# Nanobody mutations against a Myb/SANT-like domain protein

The target is a Myb/SANT-like DNA-binding domain-containing protein from *Pleurodeles waltl*.

Target sequence: MARASGERAPAFTAQELEKLVDGDLPQYTLFYGPPDQQVSAHQKKDIWRAIAKDVRTLGVHHRRSTHCRKRWEDIRRWSKKTAEAQLGMASQRGRGARRTMTPLMFRILAVAYPELDGRLRESQQT

Starting nanobody, numbered sequentially: QVQLQESGGGLVQAGGSLRLSCAASGNTFSEYSMGWYRQAPGKEREFVAAILRSGLKLYADSVKGRFTISRDNAKNTVYLQMNSLKPEDTAVYYCASLLYGYWGQGTQVTVSS

Computed backbone of the complex, before any changes:
């Protein structure tokens, strides 16, 4: 069995998170679009390997593709929850209410959750 | 806003070749992954090929080995070289920006048996 990742890898830096988002969003449809417009599971793994290779050019830590994908999914989920909390939606008080939307989160919201993005902009009267 | 213009479609016999081109307007072309989709009458638009910002190329199984995608960032152009064409390849072919789903107008490819 492969060794568990119990060794404490350092948290992703802001620059690494930007590379994750920059690596996924340009082809968002290939991951999350209609089924006939997506690529295969194998091809999605190839994309994540390429993203991880790019992230490693920053020299912070040897990020594996699965760790990059998981971190991306986490920040995408956090962006949604933070937006929902700021809109006063139920069940998000304890997690998103203490955080503010960052520029990176707004980029994610605009592509992945456009309905929430629109509502948040209306509530902020921006 | 990105404007996409496909060209190079037409009528060709089975076994023949066509090269599609897609010119993109705007100075952000190199920031996007680009793709080709196709839609036959009565069917959903389906993935054909993509070339990612990283340079990674991806193909649908049905065209792998026959089609080649490429891009020229200096000309803001993506290409689809289509070899060994089959009647099943008959469709309107669309160039796309994969981030926001901007689509070209489409170019008809018809493969006669």
């Amino acid at each position: 069995m492969a060794r568990a990742s119990g060794e404490r890898a350092p948290a992703f830096t802001a620059q690494e998170l930007e590379k994750l988002v920059d690596g996924d969003l340009p082809q968002y449809t290939l991951f999350y679009g209609p089924p006939d417009q997506q690529v295969s599971a194998h091809q999605k793994k190839d994309i994540w390997r390429a993203i991880a290779k790019d992230v490693r050019t920053l020299g912070v830590h040897h990020r594996r593709s699965t760790h990059c994908r998981k971190r991306w999914e986490d920040i995408r989920r956090w962006s949604k929850k933070t937006a929902e909390a700021q809109l006063g939606m139920a069940s998000q008080r304890g997690r998103g209410a203490r955080r503010t939307m960052t520029p990176l989160m707004f980029r994610i919201l605009a592509v992945a959750y456009p309905e929430l993005d629109g509502r948040l902009r209306e509530s902020q009267q921006t | 806003q990105v404007q996409l213009q496909e060209s190079g479609g037409g009528l060709v016999q089975a076994g023949g070749s066509l090269r599609l081109s897609c010119a993109a307007s705007g100075n952000t072309f190199s920031e996007y992954s680009m793709g080709w989709y196709r839609q036959a009458p009565g069917k959903e638009r389906e993935f054909v090929a993509a070339i990612l910002r990283s340079g990674l190329k991806l193909y649908a199984d049905s065209v792998k080995g026959r089609f080649t995608i490429s891009r020229d960032n200096a000309k803001n152009t993506v290409y689809l070289q289509m070899n060994s064409l089959k009647p099943e390849d008959t469709a309107v072919y669309y160039c796309a920006s994969l981030l926001y789903g901007y689509w070209g107008q489409g170019t008809q490819v018809t493969v006669s048996s």

All structures and binding effects described here are computational predictions, not laboratory measurements.

## L58T and L98D

Together, L58T in CDR2 and L98D in CDR3 are predicted to weaken binding. In the starting design, the initial baseline, binder L58 rests against target Q43 and I47, while binder L98 lies on target Q27 and L30 and hydrogen-bonds to T29 through its backbone. The candidate cannot be placed reliably on the target. Shortening one leucine and putting a charge in place of the other plausibly removes useful nonpolar contact.

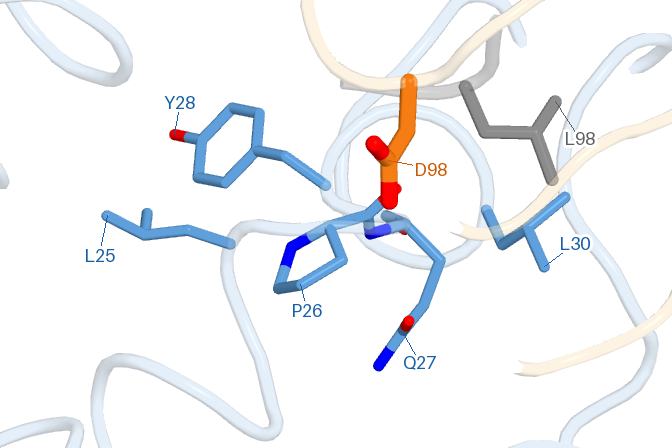
L98D near target L25, P26, Q27, Y28 and L30, with the candidate overlaid on the baseline pose (old side chain gray, new one orange, target residues blue). Throughout, dashed lines are the polar contacts of just the one model drawn; the description keeps to bonds found in a majority of the models.

## S33D

S33D, in CDR1, is predicted to diminish binding. The baseline serine sits against target P26 and Q27 and forms a hydrogen bond with Q27. With aspartate, the docking is uncertain. A larger, charged group may fit poorly so close to the target loop, and the serine stays.

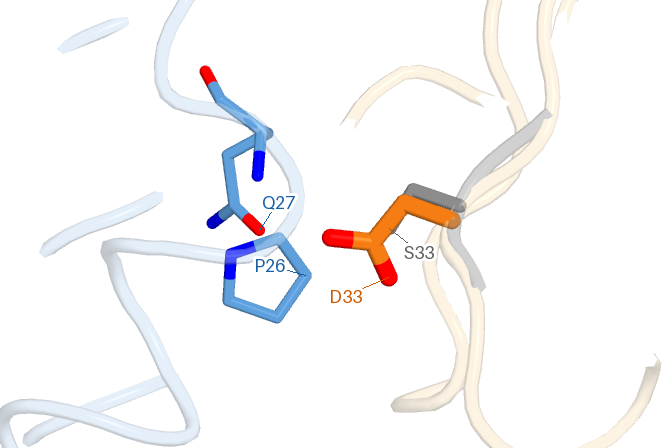
S33D beside target P26 and Q27.

## Y59N and L99S

Combining Y59N in CDR2 with L99S in CDR3 is predicted to strengthen binding. Binder position 59 hydrogen-bonds to target Q43 through its backbone, which asparagine does just as tyrosine did. Binder L99 touches target L25, P26 and V111 and shares a backbone hydrogen bond with P26; serine instead bonds to the backbone of L25.

A small polar residue may let CDR3 settle closer to the target, since binder L98 now also makes main-chain bonds with target Y28 and T29. Neither mutation is tested alone, and both enter the baseline.

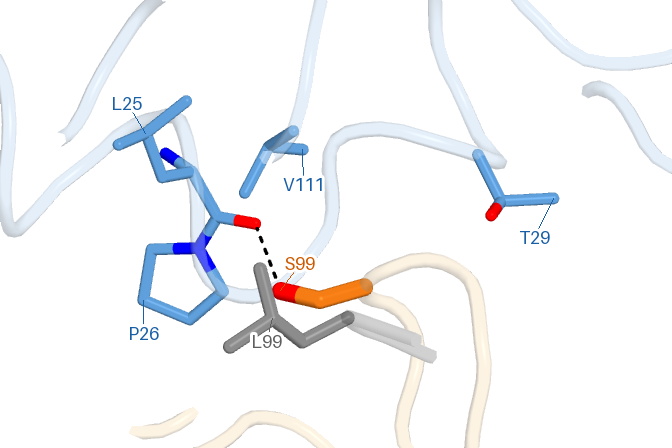
L99S with target L25, P26, T29 and V111.

## S33E

Weaker binding is predicted for S33E. Glutamate still touches target P26 but lacks the serine's hydrogen bond to Q27. CDR3 is disturbed too: binder L98 loses its bonds to target T29, and binder S99 its bond to L25. The long acidic side chain appears to unsettle more than its immediate surroundings, and the baseline is unchanged.

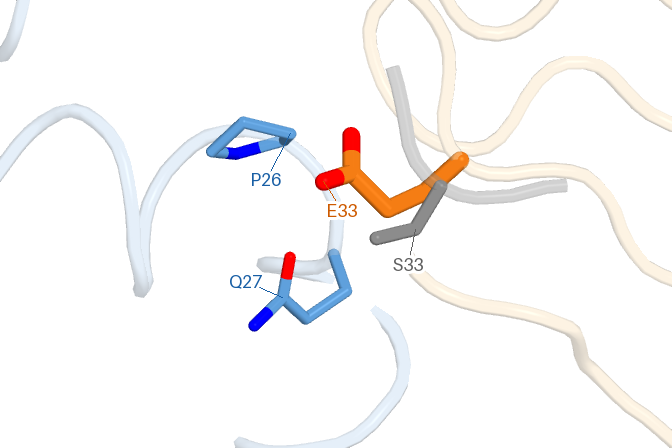
S33E next to target P26 and Q27.

## L98A and S99H

The CDR3 pair L98A and S99H is predicted to diminish binding. Both new residues contact target P26, giving up the leucine's hold on Q27 and L30, its backbone bonds to Y28 and T29, and the serine's bond to L25. Farther away, binder F47 loses its links to target D36 and Q37, and binder R53 its bond to the D22 backbone. Removing bulk at 98 while adding it at 99 may seat the loop differently. Neither mutation is kept.

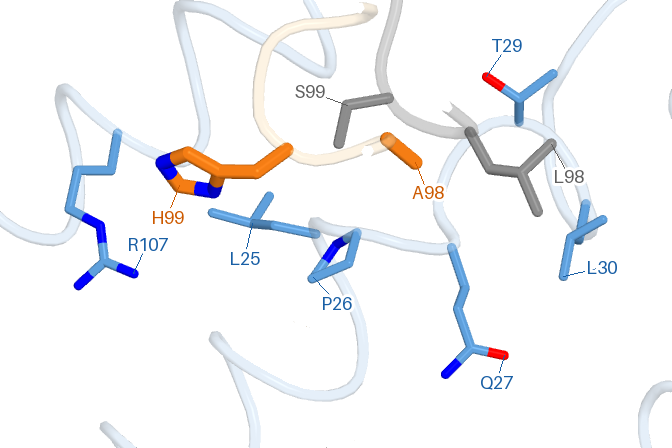
L98A and S99H among target L25, P26, Q27, T29, L30 and R107.

## L56F, L58F and L98I

This candidate carries L56F and L58F in CDR2 with L98I in CDR3, and it is predicted to weaken binding. The nanobody shifts on the target. Binder position 56 moves from target I47 to A50, and position 58 from Q43 and I47 to I47 and A50. Binder I98 meets target P26 and Q27, without the leucine's L30 contact or backbone bonds. All the replacements are hydrophobic, which suggests that shape matters as well as nonpolar character. The leucines stay.

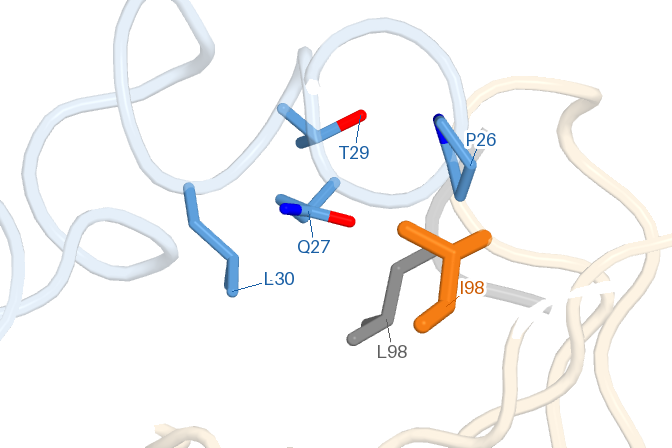
L98I with target P26, Q27, T29 and L30.

## L56N and S99V

L56N with S99V is predicted to weaken binding sharply. No dependable binding geometry emerges. Asparagine puts a polar amide where binder L56 meets the hydrophobic target I47, and valine lacks the hydroxyl with which binder S99 can bond to the target L25 backbone. Either change could be responsible, and both are discarded.

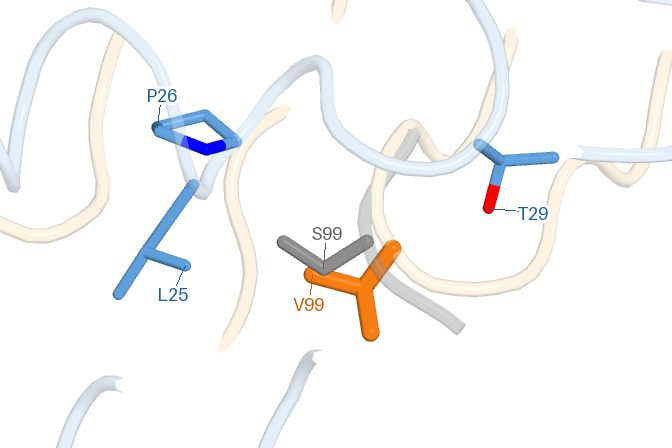
S99V near target L25, P26 and T29.

## L56E, L58T and L98F

A large loss of binding is predicted for L56E, L58T and L98F together. The position of the nanobody is again unresolved. Both CDR2 leucines that cover target I47 become more polar, and a rigid ring replaces the leucine lying on target Q27 and L30. Glutamate might also be repelled by nearby target D46. These possibilities cannot be separated, and the baseline stands.

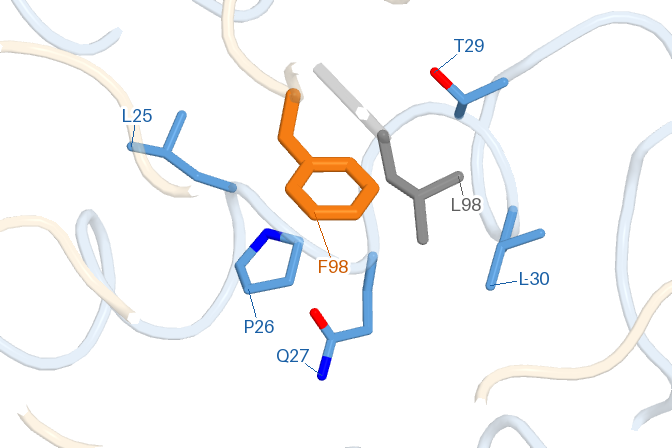
L98F alongside target L25, P26, Q27, T29 and L30.

## A50W and L98V

Pairing A50W in CDR2 with L98V is predicted to diminish binding greatly. In the baseline, binder A50 only grazes target L30, which binder L98 also contacts. The candidate has no trustworthy pose. Tryptophan may be too large for the space beside L30, and valine may be too short to reach it. Neither is carried forward.

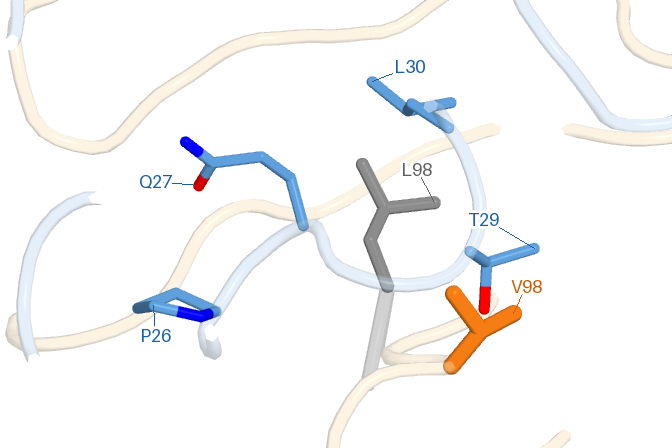
L98V near target P26, Q27, T29 and L30, with the candidate overlaid on the baseline pose.

## L56M

On its own, L56M is predicted to boost binding. Leucine rests on target I47, whereas methionine lightly brushes D46, I47 and A50 of the same helix. An unbranched, flexible side chain may follow this surface more easily, although such faint contacts do not fully explain the gain. M56 joins the baseline.

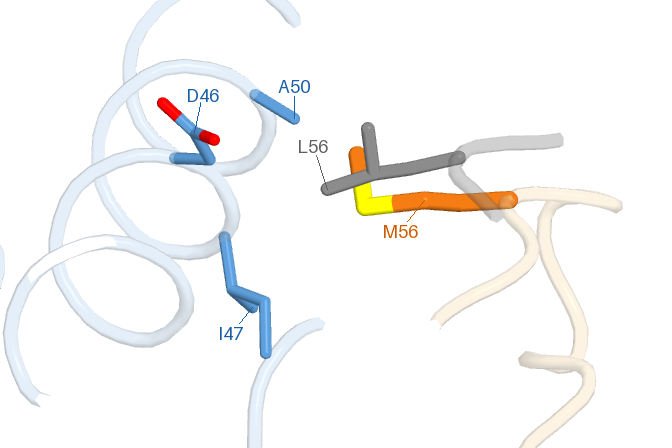
L56M beside target D46, I47 and A50.

## S33N and N59I

S33N and N59I together are predicted to weaken binding severely. In the baseline, binder S33 nestles against target P26 and Q27 and hydrogen-bonds to both, while binder N59 bonds to target Q43 through its backbone. The candidate cannot be docked with any certainty. Isoleucine could in principle keep a backbone bond, so crowding at 33 is the likelier cause, though this pair does not isolate it. Both mutations are dropped.

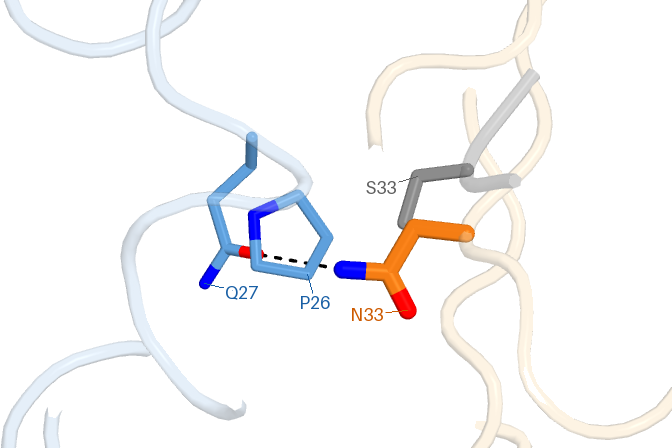
S33N with target P26 and Q27.

## T28N, R53N and Y100G

Stronger binding is predicted when T28N in CDR1, R53N in CDR2 and Y100G in CDR3 are combined. Binder position 28 has no persistent target contact before or after. Binder R53 bonds to the target D22 backbone and touches P26, whereas asparagine only skims P26 and Q27. Glycine at 100 gives up the tyrosine's contact with target V111 and just reaches T29. Meanwhile, binder M56 settles more firmly onto target I47.

The mutated positions lose contact overall, so they offer no direct explanation. Removing large side chains may let the rest of the interface seat better. All three mutations enter the baseline.

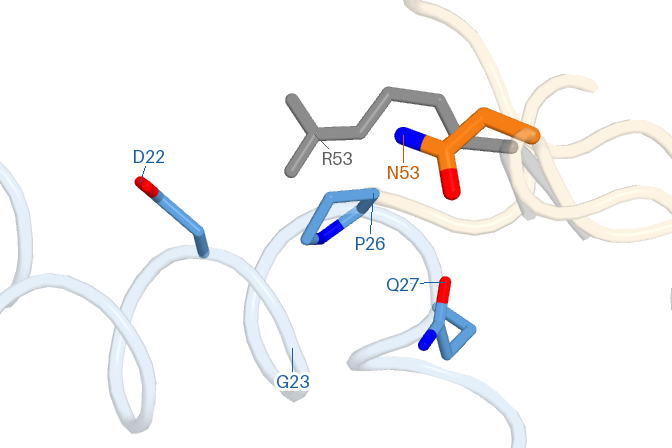
R53N near target D22, G23, P26 and Q27.

## L52M, N59Y and L98Y

The candidate with L52M in CDR2, the reversion N59Y and L98Y is predicted to diminish binding substantially. Binder position 52 keeps target Q27 but trades I47 for L30, and position 59 keeps its backbone bond to Q43. Tyrosine at 98 touches target L30 but loses Q27 and the backbone bonds to Y28 and T29. Framework E44 of the binder also leaves target D36. The lost CDR3 bonds and I47 contact are plausible causes, and the baseline is retained.

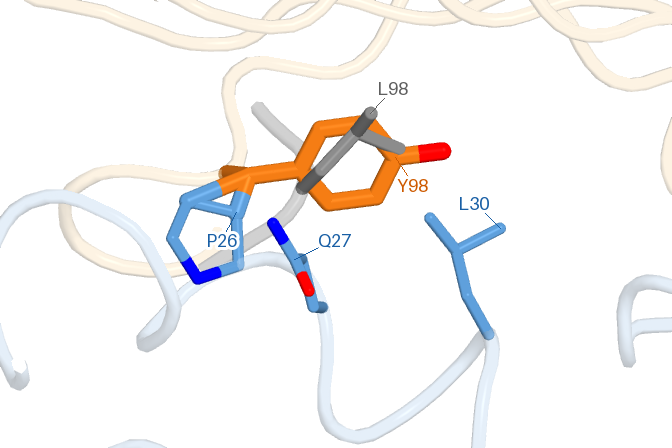
L98Y with target P26, Q27 and L30, with the baseline binder overlaid on the candidate's pose.

## E31A and G100T

E31A in CDR1, together with G100T, is predicted to weaken binding. Before and after, binder position 31 only grazes target P26, and position 100 only grazes T29. The differences lie elsewhere: binder S33 gains contact with target Q27, but binder F47 loses Q37, and binder E44 comes close to the similarly negative target D36. A less favorable framework fit may be the cost, though the mutated sites do not show why. Neither mutation is adopted.

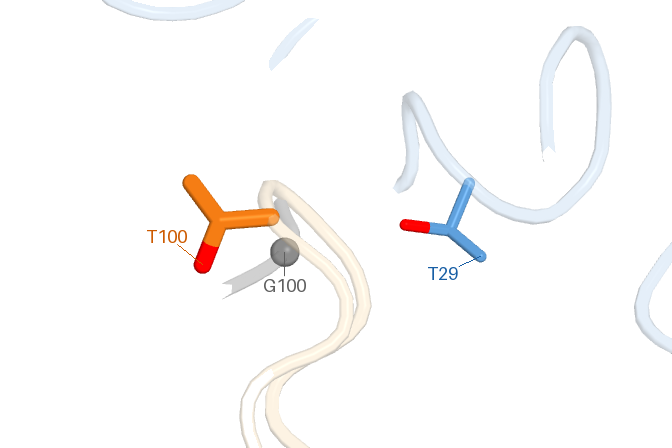
G100T next to target T29.

## L58K, L98I and G100Y

Combined, L58K, L98I and the reversion G100Y are predicted to diminish binding markedly. Lysine leaves target Q43 and I47 for Q37 and Q38, bonding to the Q38 backbone. Isoleucine keeps target Q27, L30 and a bond to T29 but loses the main-chain pairing with Y28 and T29. Tyrosine reaches target L25, P26 and V111.

Binder S33 and A50 also gain contacts, yet framework Y37 and E44 release target Q37 and D36, respectively. The new contacts apparently fail to offset the losses at I47, along CDR3 and in the framework, so the baseline holds.

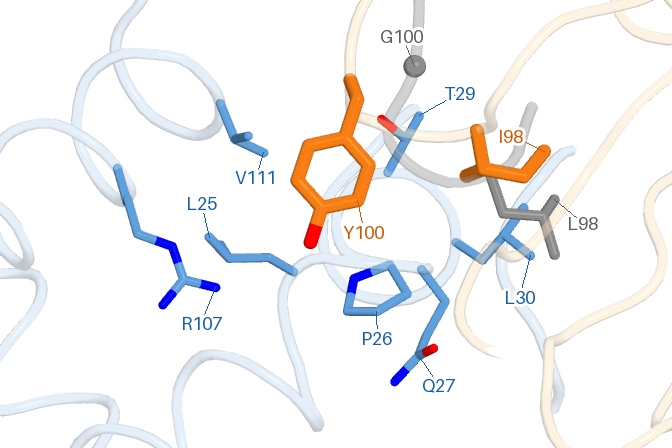
L98I and G100Y among target L25, P26, Q27, T29, L30, R107 and V111.

## S33N

By itself, S33N is predicted to weaken binding greatly. The serine contacts target P26 and hydrogen-bonds to Q27, while the asparagine candidate has no well-defined pose. Asparagine is neutral and can form hydrogen bonds, so limited space, rather than charge alone, best accounts for the results with D, E and N at this position. The serine is kept.

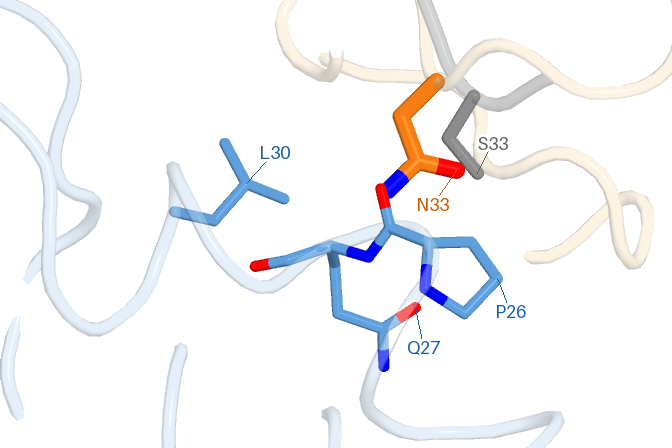
S33N near target P26, Q27 and L30.

## The resulting design

The best design carries T28N, R53N, L56M, Y59N, L99S and Y100G. It is predicted to bind much more strongly than the starting nanobody, and its interface is modelled with confidence.

Final sequence: QVQLQESGGGLVQAGGSLRLSCAASGNNFSEYSMGWYRQAPGKEREFVAAILNSGMKLNADSVKGRFTISRDNAKNTVYLQMNSLKPEDTAVYYCASLSGGYWGQGTQVTVSS

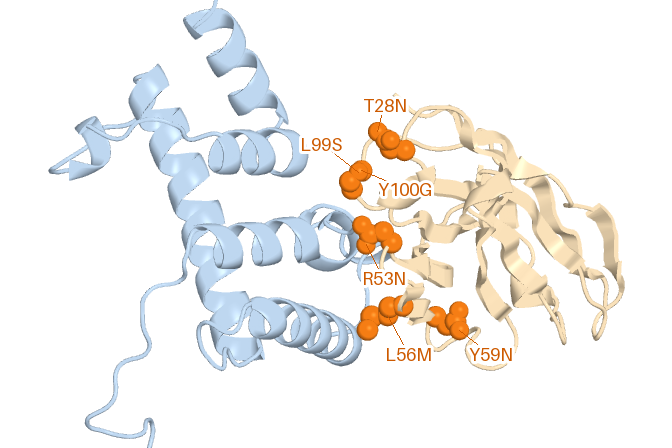
The whole final complex, with the target pale blue, the binder pale orange and side chains that differ from the start as orange spheres.

## What the predictions favor

Along target P26 to L30, the predictions favor a close fit. Binder position 33 is best left as a small serine that bonds to target Q27. Leucine suits position 98, covering target Q27 and L30 while its backbone pairs with Y28 and T29. Every candidate replacing it fares worse, though each carries other mutations. Serine at 99, whose backbone bonds to target P26 in the final design, and glycine at 100 appear to suit the adjoining space, with the same caveat.

Around target I47, the favored side chains are hydrophobic and nonaromatic: binder L52, M56 and L58. Of the retained mutations, only L56M shows its predicted benefit in isolation. Binder N59 adds a backbone bond to target Q43. The framework also carries part of the interface, with aromatic Y37, F47 and W103 gathered around target Q37, and F47 reaching L30, D36 and V39.

The predictions argue against larger or acidic residues at binder position 33 and, less directly, against polar or charged residues facing target I47. They also disfavor added bulk in CDR3 and new contacts that come at the expense of the L98 backbone bonds or the framework's hold on the target.